Fitting a minibinder to a Rhizobium lipoprotein

A protein surface built from beta strands poses a mixed chemical problem. On this target, a lipoprotein from Rhizobium, aromatic and aliphatic side chains lie among positively charged arginines and exposed backbone groups. A binder has to cover the nonpolar parts while compensating the polar ones for any water it displaces.

The target sequence is: MNFRTMTAAGLAIALAGCTTIPSAGNPIEARWVGKSAGIFFAAYGPPISDREEGSSTIYTWRGGYKTVRIPAKYAEGADGKRGKQISAARTAYLRCQAEITTNSDYTIRDIRTVADIPGVNGPSYCAEFLAPEQK

The starting binder, a helical design of 92 residues, is: SNFDLLLMTEEELEKLMEENKDDPYELMNKFLNKVDKVLDKHVEKKGMDKDEAEEMMMMLFMLLDDKIETGSKEEFFKFMKDIYDKLKKMLN

A model of the two together, with the target as the first chain:
Amino acid sequence: MNFRTMTAAGLAIALAGCTTIPSAGNPIEARWVGKSAGIFFAAYGPPISDREEGSSTIYTWRGGYKTVRIPAKYAEGADGKRGKQISAARTAYLRCQAEITTNSDYTIRDIRTVADIPGVNGPSYCAEFLAPEQK
Amino acid sequence: SNFDLLLMTEEELEKLMEENKDDPYELMNKFLNKVDKVLDKHVEKKGMDKDEAEEMMMMLFMLLDDKIETGSKEEFFKFMKDIYDKLKKMLN
């Protein structure tokens, strides 16, 4: 009983220093860490380069190229007057770049964005592309 | 106006590059928006195919973005200038 209770609570908490931080804060990590990199590259295309670092391999992947028309933005206007134009209509040129670190068995240990850019509906295009909300 | 069918001048390109020399991604976005605006006028006034114009813009984006990541800043500026020269010949 004490050994099982300590195993369930104590060891999980001792190992939780490794598990509680990544899964809570990053939807890309939540989706992809622990999966085979083969599944990732089959879904999104091959990496553009790789390098070894100890027993790990770090892949650079770039993809999700997209263009989006962004309409002009206006401040709230007063009665009888249109608001001031805050920004002109433009096209946003979007892509995601990530570094994917695998163990020797090709399992994704870490995935991080590189030079991420704002998305259409949030602060991260990489998150929109690699970890879309379920709809 | 017929001037909205012309790509920016070389002097305007050099000004754009100088103003954005520390942010190649922002420079690329501004350049692509200027090209896209000109291509939109060619679609509207000269009968350029809209789908072909959109495909060209995607190709330009992918080429410039790749050069940002694989080249030096100086190599990127030279590559953008080479792209500009080709576009100017094509659109005139």

The structures here are predicted, and each binding outcome is a computed assessment of the interface, not a measurement.

The binder meets the target with its second and third helices. From helix 2, Tyr25 and Asn33 hydrogen-bond to the backbone of target Tyr93 and Thr91, respectively, Leu32 rests against Tyr93, and Asp36 pairs with Arg69. From helix 3, Met58, Phe61 and Met62 gather around target Tyr65, while Asp65, Asp66 and Glu69 face target Arg62 and Arg95. This design is the first lead, and each variant is made from, and compared with, the current lead.

Is L32D deleterious to binding of the target?

Prediction: Yes, severely so. Binder Leu32 lies against the ring of target Tyr93, and with aspartate there the binder has no reliable modelled placement. A likely reason is that a short, charged side chain is costly to take out of water and cannot replace leucine's nonpolar contact. Leu32 stays.

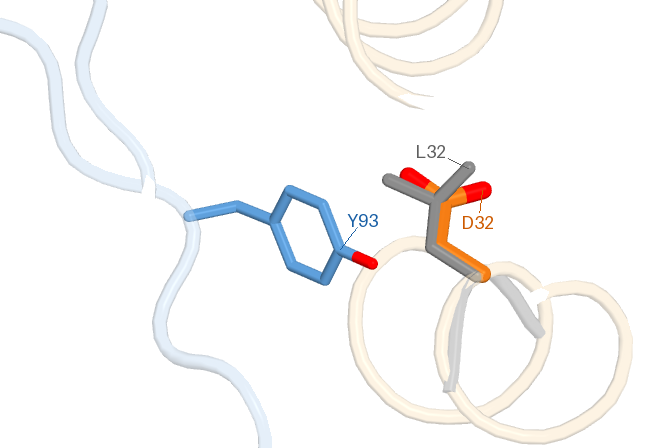
L32D beside target Tyr93, with the variant laid onto the earlier design's pose, the old side chain in gray, the new in orange and the target in blue. Dashes in these pictures mark polar contacts in a single prediction; the text counts only contacts that most of the models share.

For binding to the target, is the N29Q+V38A variant an upgrade or a downgrade?

Prediction: An upgrade. On binder helix 2, Asn29 only grazes target Tyr93, whereas Gln29 lies against it and hydrogen-bonds to its backbone. The extra methylene plausibly helps the amide reach the strand. Position 38, on the same helix, has no lasting target contact as valine or alanine. The contacts point to Gln29, but the changes are not tested separately, and both enter the current lead.

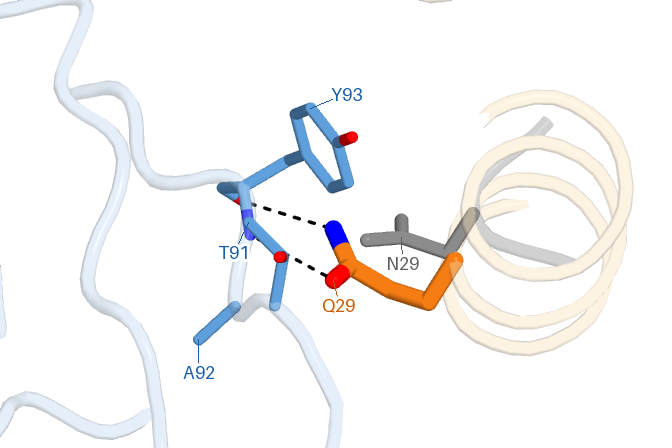
N29Q with target Thr91, Ala92 and Tyr93.

Following Q29L+F61Y, how does the binder compare with the current lead?

Prediction: It is expected to bind far worse. Binder Leu29 has no amide to bond with the backbone of target Tyr93 and hardly meets that residue. On helix 3, Tyr61 keeps phenylalanine's contacts with target Tyr65, Tyr93, Leu94 and Arg95 and adds a hydrogen bond to the Leu94 backbone. The cost could come from losing the amide, accommodating the hydroxyl, or both. Neither change is kept.

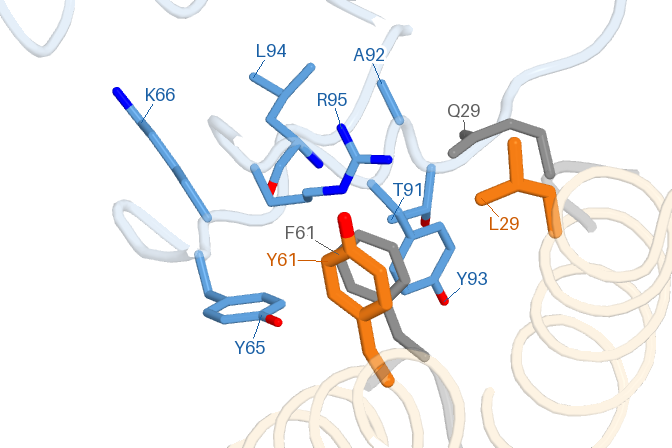
Q29L+F61Y with target residues including Tyr65, Tyr93, Leu94 and Arg95.

If we introduce Q29Y+D40M, does binding go down?

Prediction: No, it holds about steady. Binder Tyr29 still leans on target Tyr93 but loses the backbone hydrogen bond, and position 40 on helix 2 only brushes target Arg69 before and after. Binder Tyr25 also shifts, leaving the Tyr93 backbone and Ile117 for a hydrogen bond to target Arg95 and contact with Ala115. These gains may offset the losses. The current lead stands.

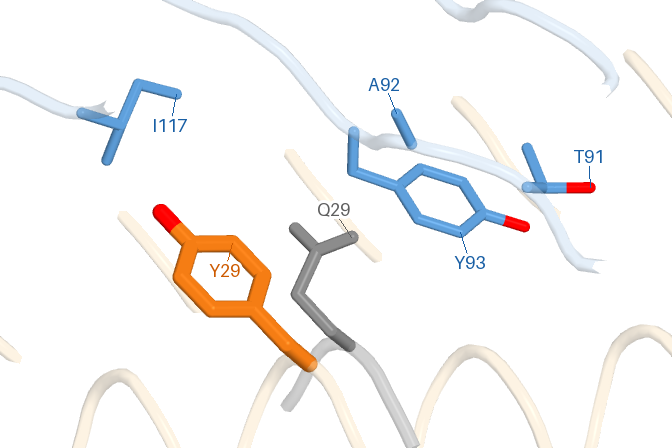
Q29Y with target Thr91, Ala92, Tyr93 and Ile117.

Would swapping the current lead for the Y25I variant improve binding?

Prediction: Yes, it is an improvement. Binder Tyr25 bonds to the backbone of target Tyr93 and sits against Ile117, while Ile25 only skims Arg95, Ala115 and Ile117. Binder Glu69 also loses its contact with target Arg62. These losses do not explain the gain. Y25I joins N29Q+V38A in the current lead.

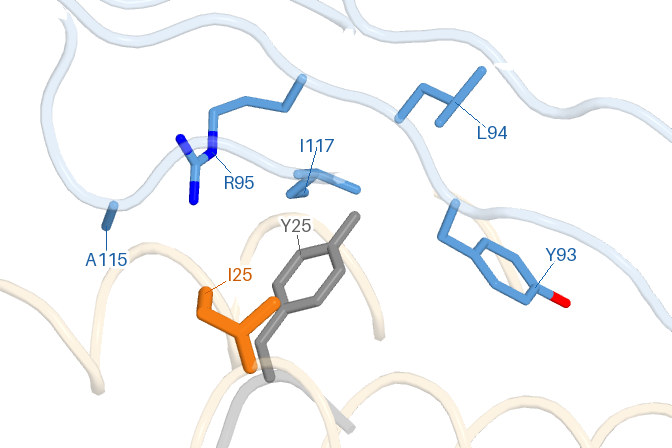
Y25I with target Tyr93, Leu94, Arg95, Ala115 and Ile117.

Is Q29F deleterious to binding of the target?

Prediction: Yes, strongly. Binder Phe29 keeps contact with target Tyr93, but its ring cannot make glutamine's backbone hydrogen bond. Tyrosine is tolerated here in the earlier variant, though that design has a ring hydroxyl, Met40 and Tyr25. The amide may matter more once Tyr25 is no longer there to supply a polar contact nearby. Gln29 stays.

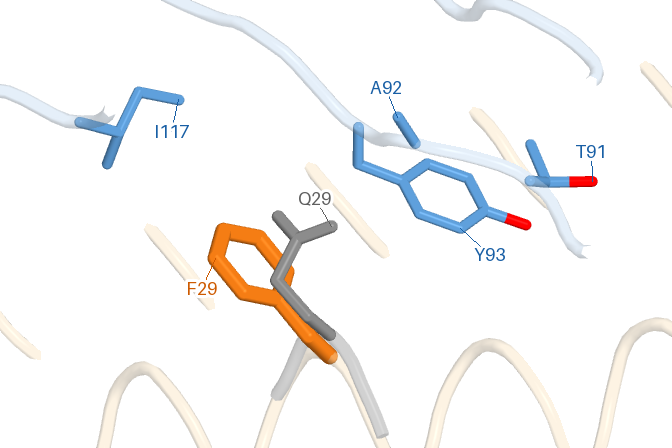
Q29F with target Thr91, Ala92, Tyr93 and Ile117.

Is the F61N variant an upgrade or a downgrade for binding?

Prediction: A large downgrade. In the current lead, Phe61 nestles among target Tyr65, Tyr93, Leu94, Arg95 and Ile117. With asparagine, no dependable binding arrangement emerges. A small polar amide probably cannot fill the largely nonpolar space that the ring occupies, and the change is dropped.

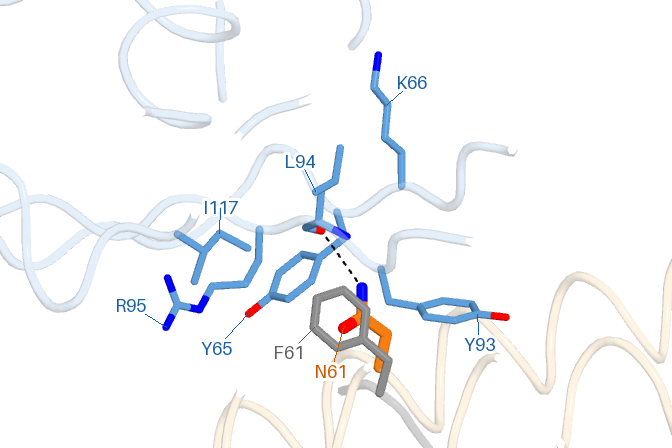
F61N with target residues including Tyr65, Tyr93, Leu94, Arg95 and Ile117.

After M58E, how does binding compare with that of the current lead?

Prediction: It is computed to be worse. Met58, on binder helix 3, lies against target Lys66, whereas Glu58 makes no sustained target contact. An acid near a lysine might suggest a salt bridge, but none forms. Methionine may suit the hydrocarbon part of the lysine, while glutamate prefers to remain in water. Met58 is retained.

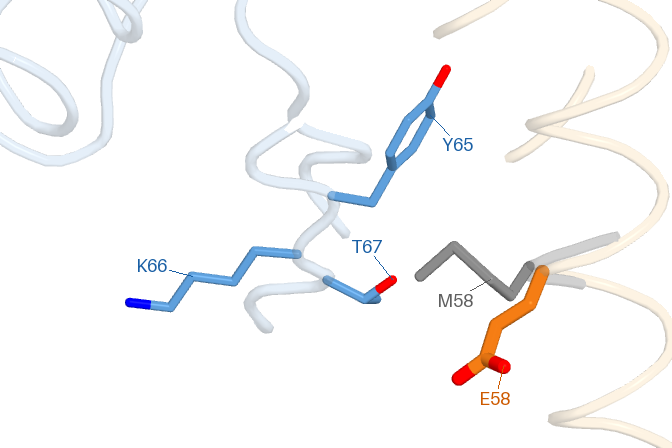
M58E with target Tyr65, Lys66 and Thr67.

So if we introduce Q29N+F61W, does binding go down?

Prediction: Yes, it drops sharply. Binder Asn29 here preserves both the backbone hydrogen bond and the contact with target Tyr93. Trp61 keeps target Tyr65, Tyr93 and Leu94 and reaches Thr67, but loses Arg95 and Ile117. Binder Asp36, Met57 and Met58 also part from target Arg69, Tyr93 and Lys66, respectively. The bulkier ring may displace the helices, although a cost from the shorter amide cannot be excluded. Neither change carries forward.

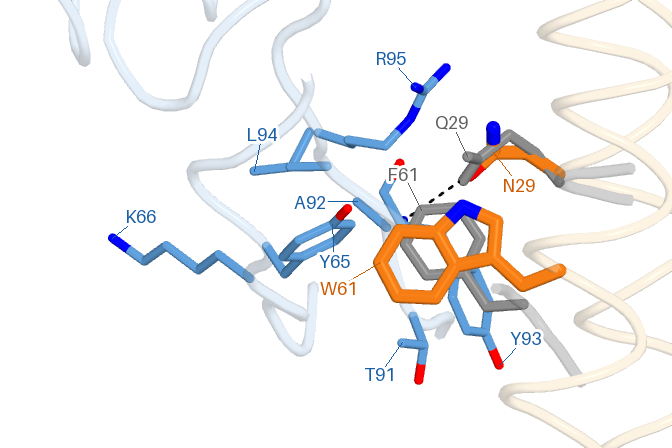
Q29N+F61W with target residues including Tyr65, Lys66, Tyr93, Leu94 and Arg95.

Would replacing the current lead with I25A+L32F improve binding?

Prediction: No, it is a major setback. Binder Ala25 gives up isoleucine's light contacts, while Phe32 still meets target Tyr93. On helix 3, Phe61 loses target Leu94, even as Met58 gains Tyr65 and Thr67 and Glu69 forms a salt bridge with Arg62. A larger residue at 32 or a smaller one at 25 could be altering how the binder sits. Both changes are discarded.

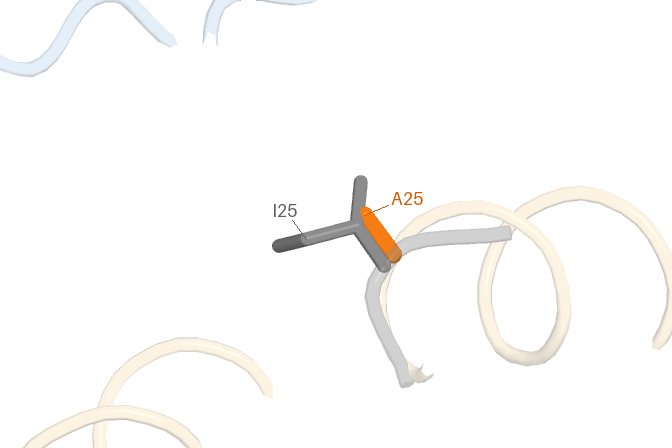
I25A, with the old binder laid onto the new pose and no target residue near enough to be drawn.

Is the Q29T+D36S variant better, worse, or the same as the current lead for binding?

Prediction: Much worse. Binder Thr29 loses the backbone hydrogen bond and only grazes target Thr91 and Tyr93. Ser36 gives up aspartate's salt bridge to target Arg69 and hydrogen bond to Thr91. Both new side chains seem too short to maintain these links from helix 2, and added contacts from binder Asp65 and Glu69 apparently do not compensate. This variant alone cannot apportion the loss, and it is set aside.

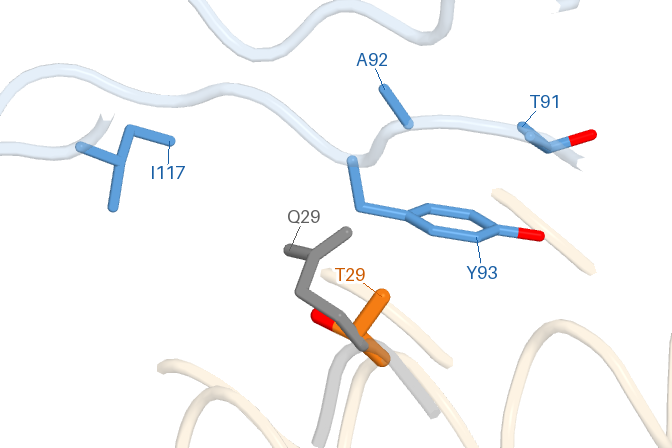
Q29T with target Thr91, Ala92, Tyr93 and Ile117.

Is M62F+E69R deleterious to binding of the target?

Prediction: Yes, it is deleterious. On binder helix 3, Phe62 rests on target Tyr65 as methionine does. Arg69 still touches target Gln97 but lacks glutamate's hydrogen bond to it, and brings a positive charge close to target Arg62. Binder Ile25 gains contact with target Ala115, but binder Asp36 loses its salt bridge, Met58 its contact with Lys66, and Asp65 its hydrogen bond to Tyr65. Charge repulsion is a plausible cause, though the new ring may contribute. The current lead is unchanged.

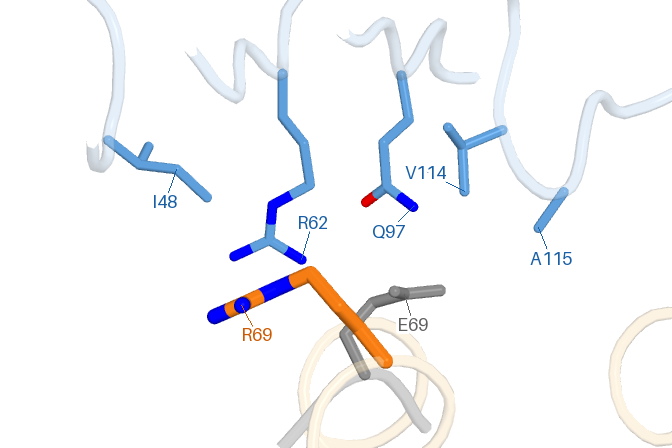
E69R with target Ile48, Arg62, Gln97, Val114 and Ala115.

For binding to the target, is F61E an upgrade or a downgrade?

Prediction: A steep downgrade. Without the Phe61 ring, this binder has no convincing modelled position on the target. Although target Arg95 offers an opposite charge, glutamate would also sit among Tyr65, Tyr93, Leu94 and Ile117, where burying a carboxylate is probably expensive. Phe61 stays.

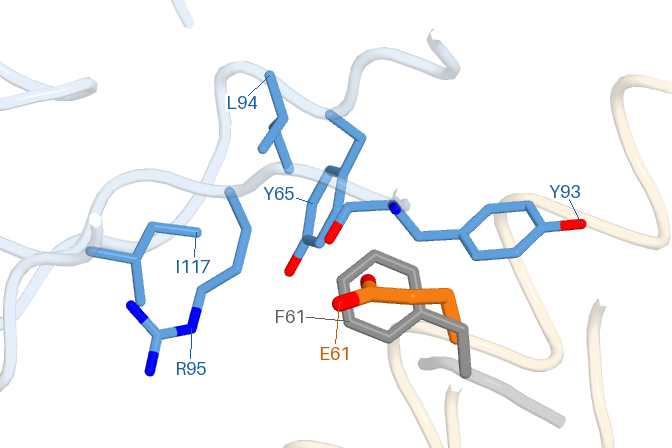
F61E with target Tyr65, Tyr93, Leu94, Arg95 and Ile117.

Following F61I, how does the binder compare with the current lead?

Prediction: Its modelled binding is far worse. Isoleucine keeps binder position 61 nonpolar, yet the complex cannot be placed with any certainty. Hydrophobicity alone therefore seems insufficient: a short, branched side chain probably cannot span the space between target Tyr65 and Tyr93 as a flat ring does. The change is not kept.

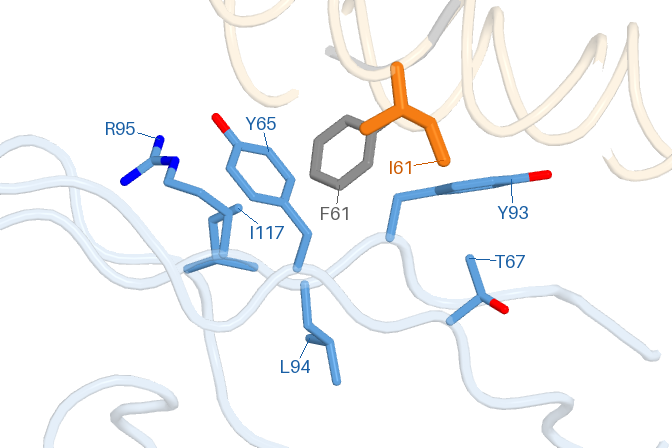
F61I laid onto the earlier design's pose, with target residues including Tyr65, Tyr93, Leu94 and Arg95.

If we introduce D36S alone, does binding go down?

Prediction: No, it stays about level. Binder Ser36 loses the links to target Arg69 and Thr91 and merely brushes Tyr93. Those polar contacts may be worth little more than the interactions with water that replace them. This suggests that the large loss with Q29T+D36S comes from Q29T, either by itself or in combination with the serine. The current lead keeps Asp36.

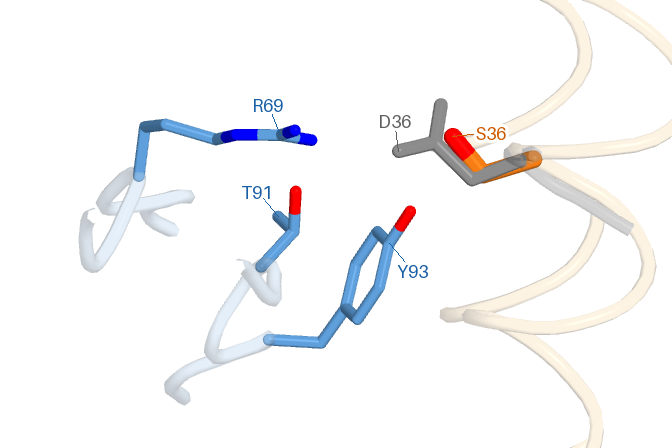
D36S with target Arg69, Thr91 and Tyr93.

Would swapping the current lead for the F61G variant improve binding?

Prediction: No, it is a severe setback. Binder Gly61 retains only a glancing contact with target Tyr93. Binder Met57 also loses Tyr93, and Asp65 its hydrogen bond to Tyr65, while Ile25, Asp36 and Met58 pick up contacts. Removing the ring probably leaves a gap in the interface, and glycine may also loosen helix 3. Phe61 is retained.

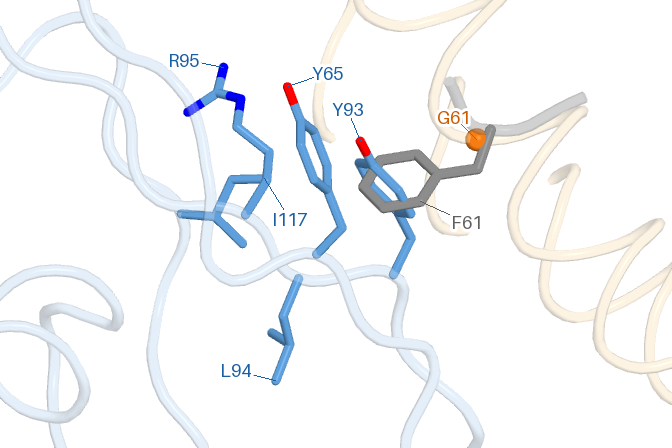
F61G with target Tyr65, Tyr93, Leu94, Arg95 and Ile117.

The best design overall is Y25I+N29Q+V38A, which has a confidently modelled interface and is predicted to bind far better than the starting binder.

Its sequence is: SNFDLLLMTEEELEKLMEENKDDPIELMQKFLNKVDKALDKHVEKKGMDKDEAEEMMMMLFMLLDDKIETGSKEEFFKFMKDIYDKLKKMLN

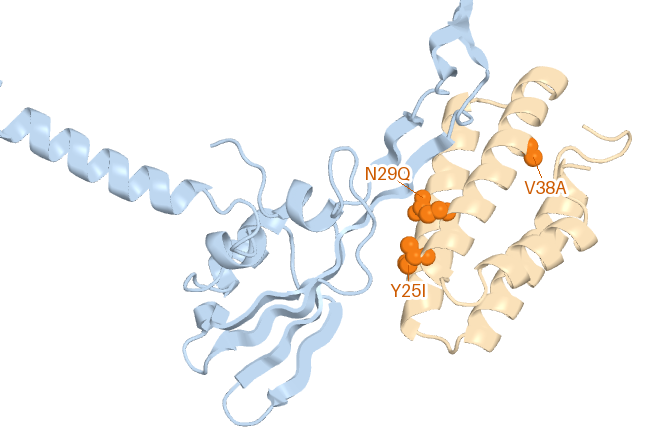
The whole final complex, with the target in pale blue, the binder in pale orange and the side chains that differ from the start as orange spheres.

The predictions favor a binder that fits closely around target Tyr65 and Tyr93. The clearest preference is phenylalanine at binder position 61, where asparagine, glutamate, isoleucine and glycine all fare far worse. So do tyrosine and tryptophan, though each is tested only alongside another change. On helix 2, the predictions favor leucine at 32 against target Tyr93 and glutamine at 29 to reach its backbone. Isoleucine is preferred to tyrosine at 25, for reasons the contacts leave unclear.

Around this core, the favored design has methionines at 57, 58 and 62 against target Tyr93, Lys66 and Tyr65, and Asn33 bonded to the Thr91 backbone. Its acids meet the target's arginines, with Asp36 and Asp40 at Arg69, Asp65 at Arg95 and Asp66 at Arg62, although Asp36 appears dispensable. The predictions argue against acids at the nonpolar positions 32, 58 and 61, against removing the amide at 29 once Ile25 is present, and, more tentatively, against a positive charge beside target Arg62.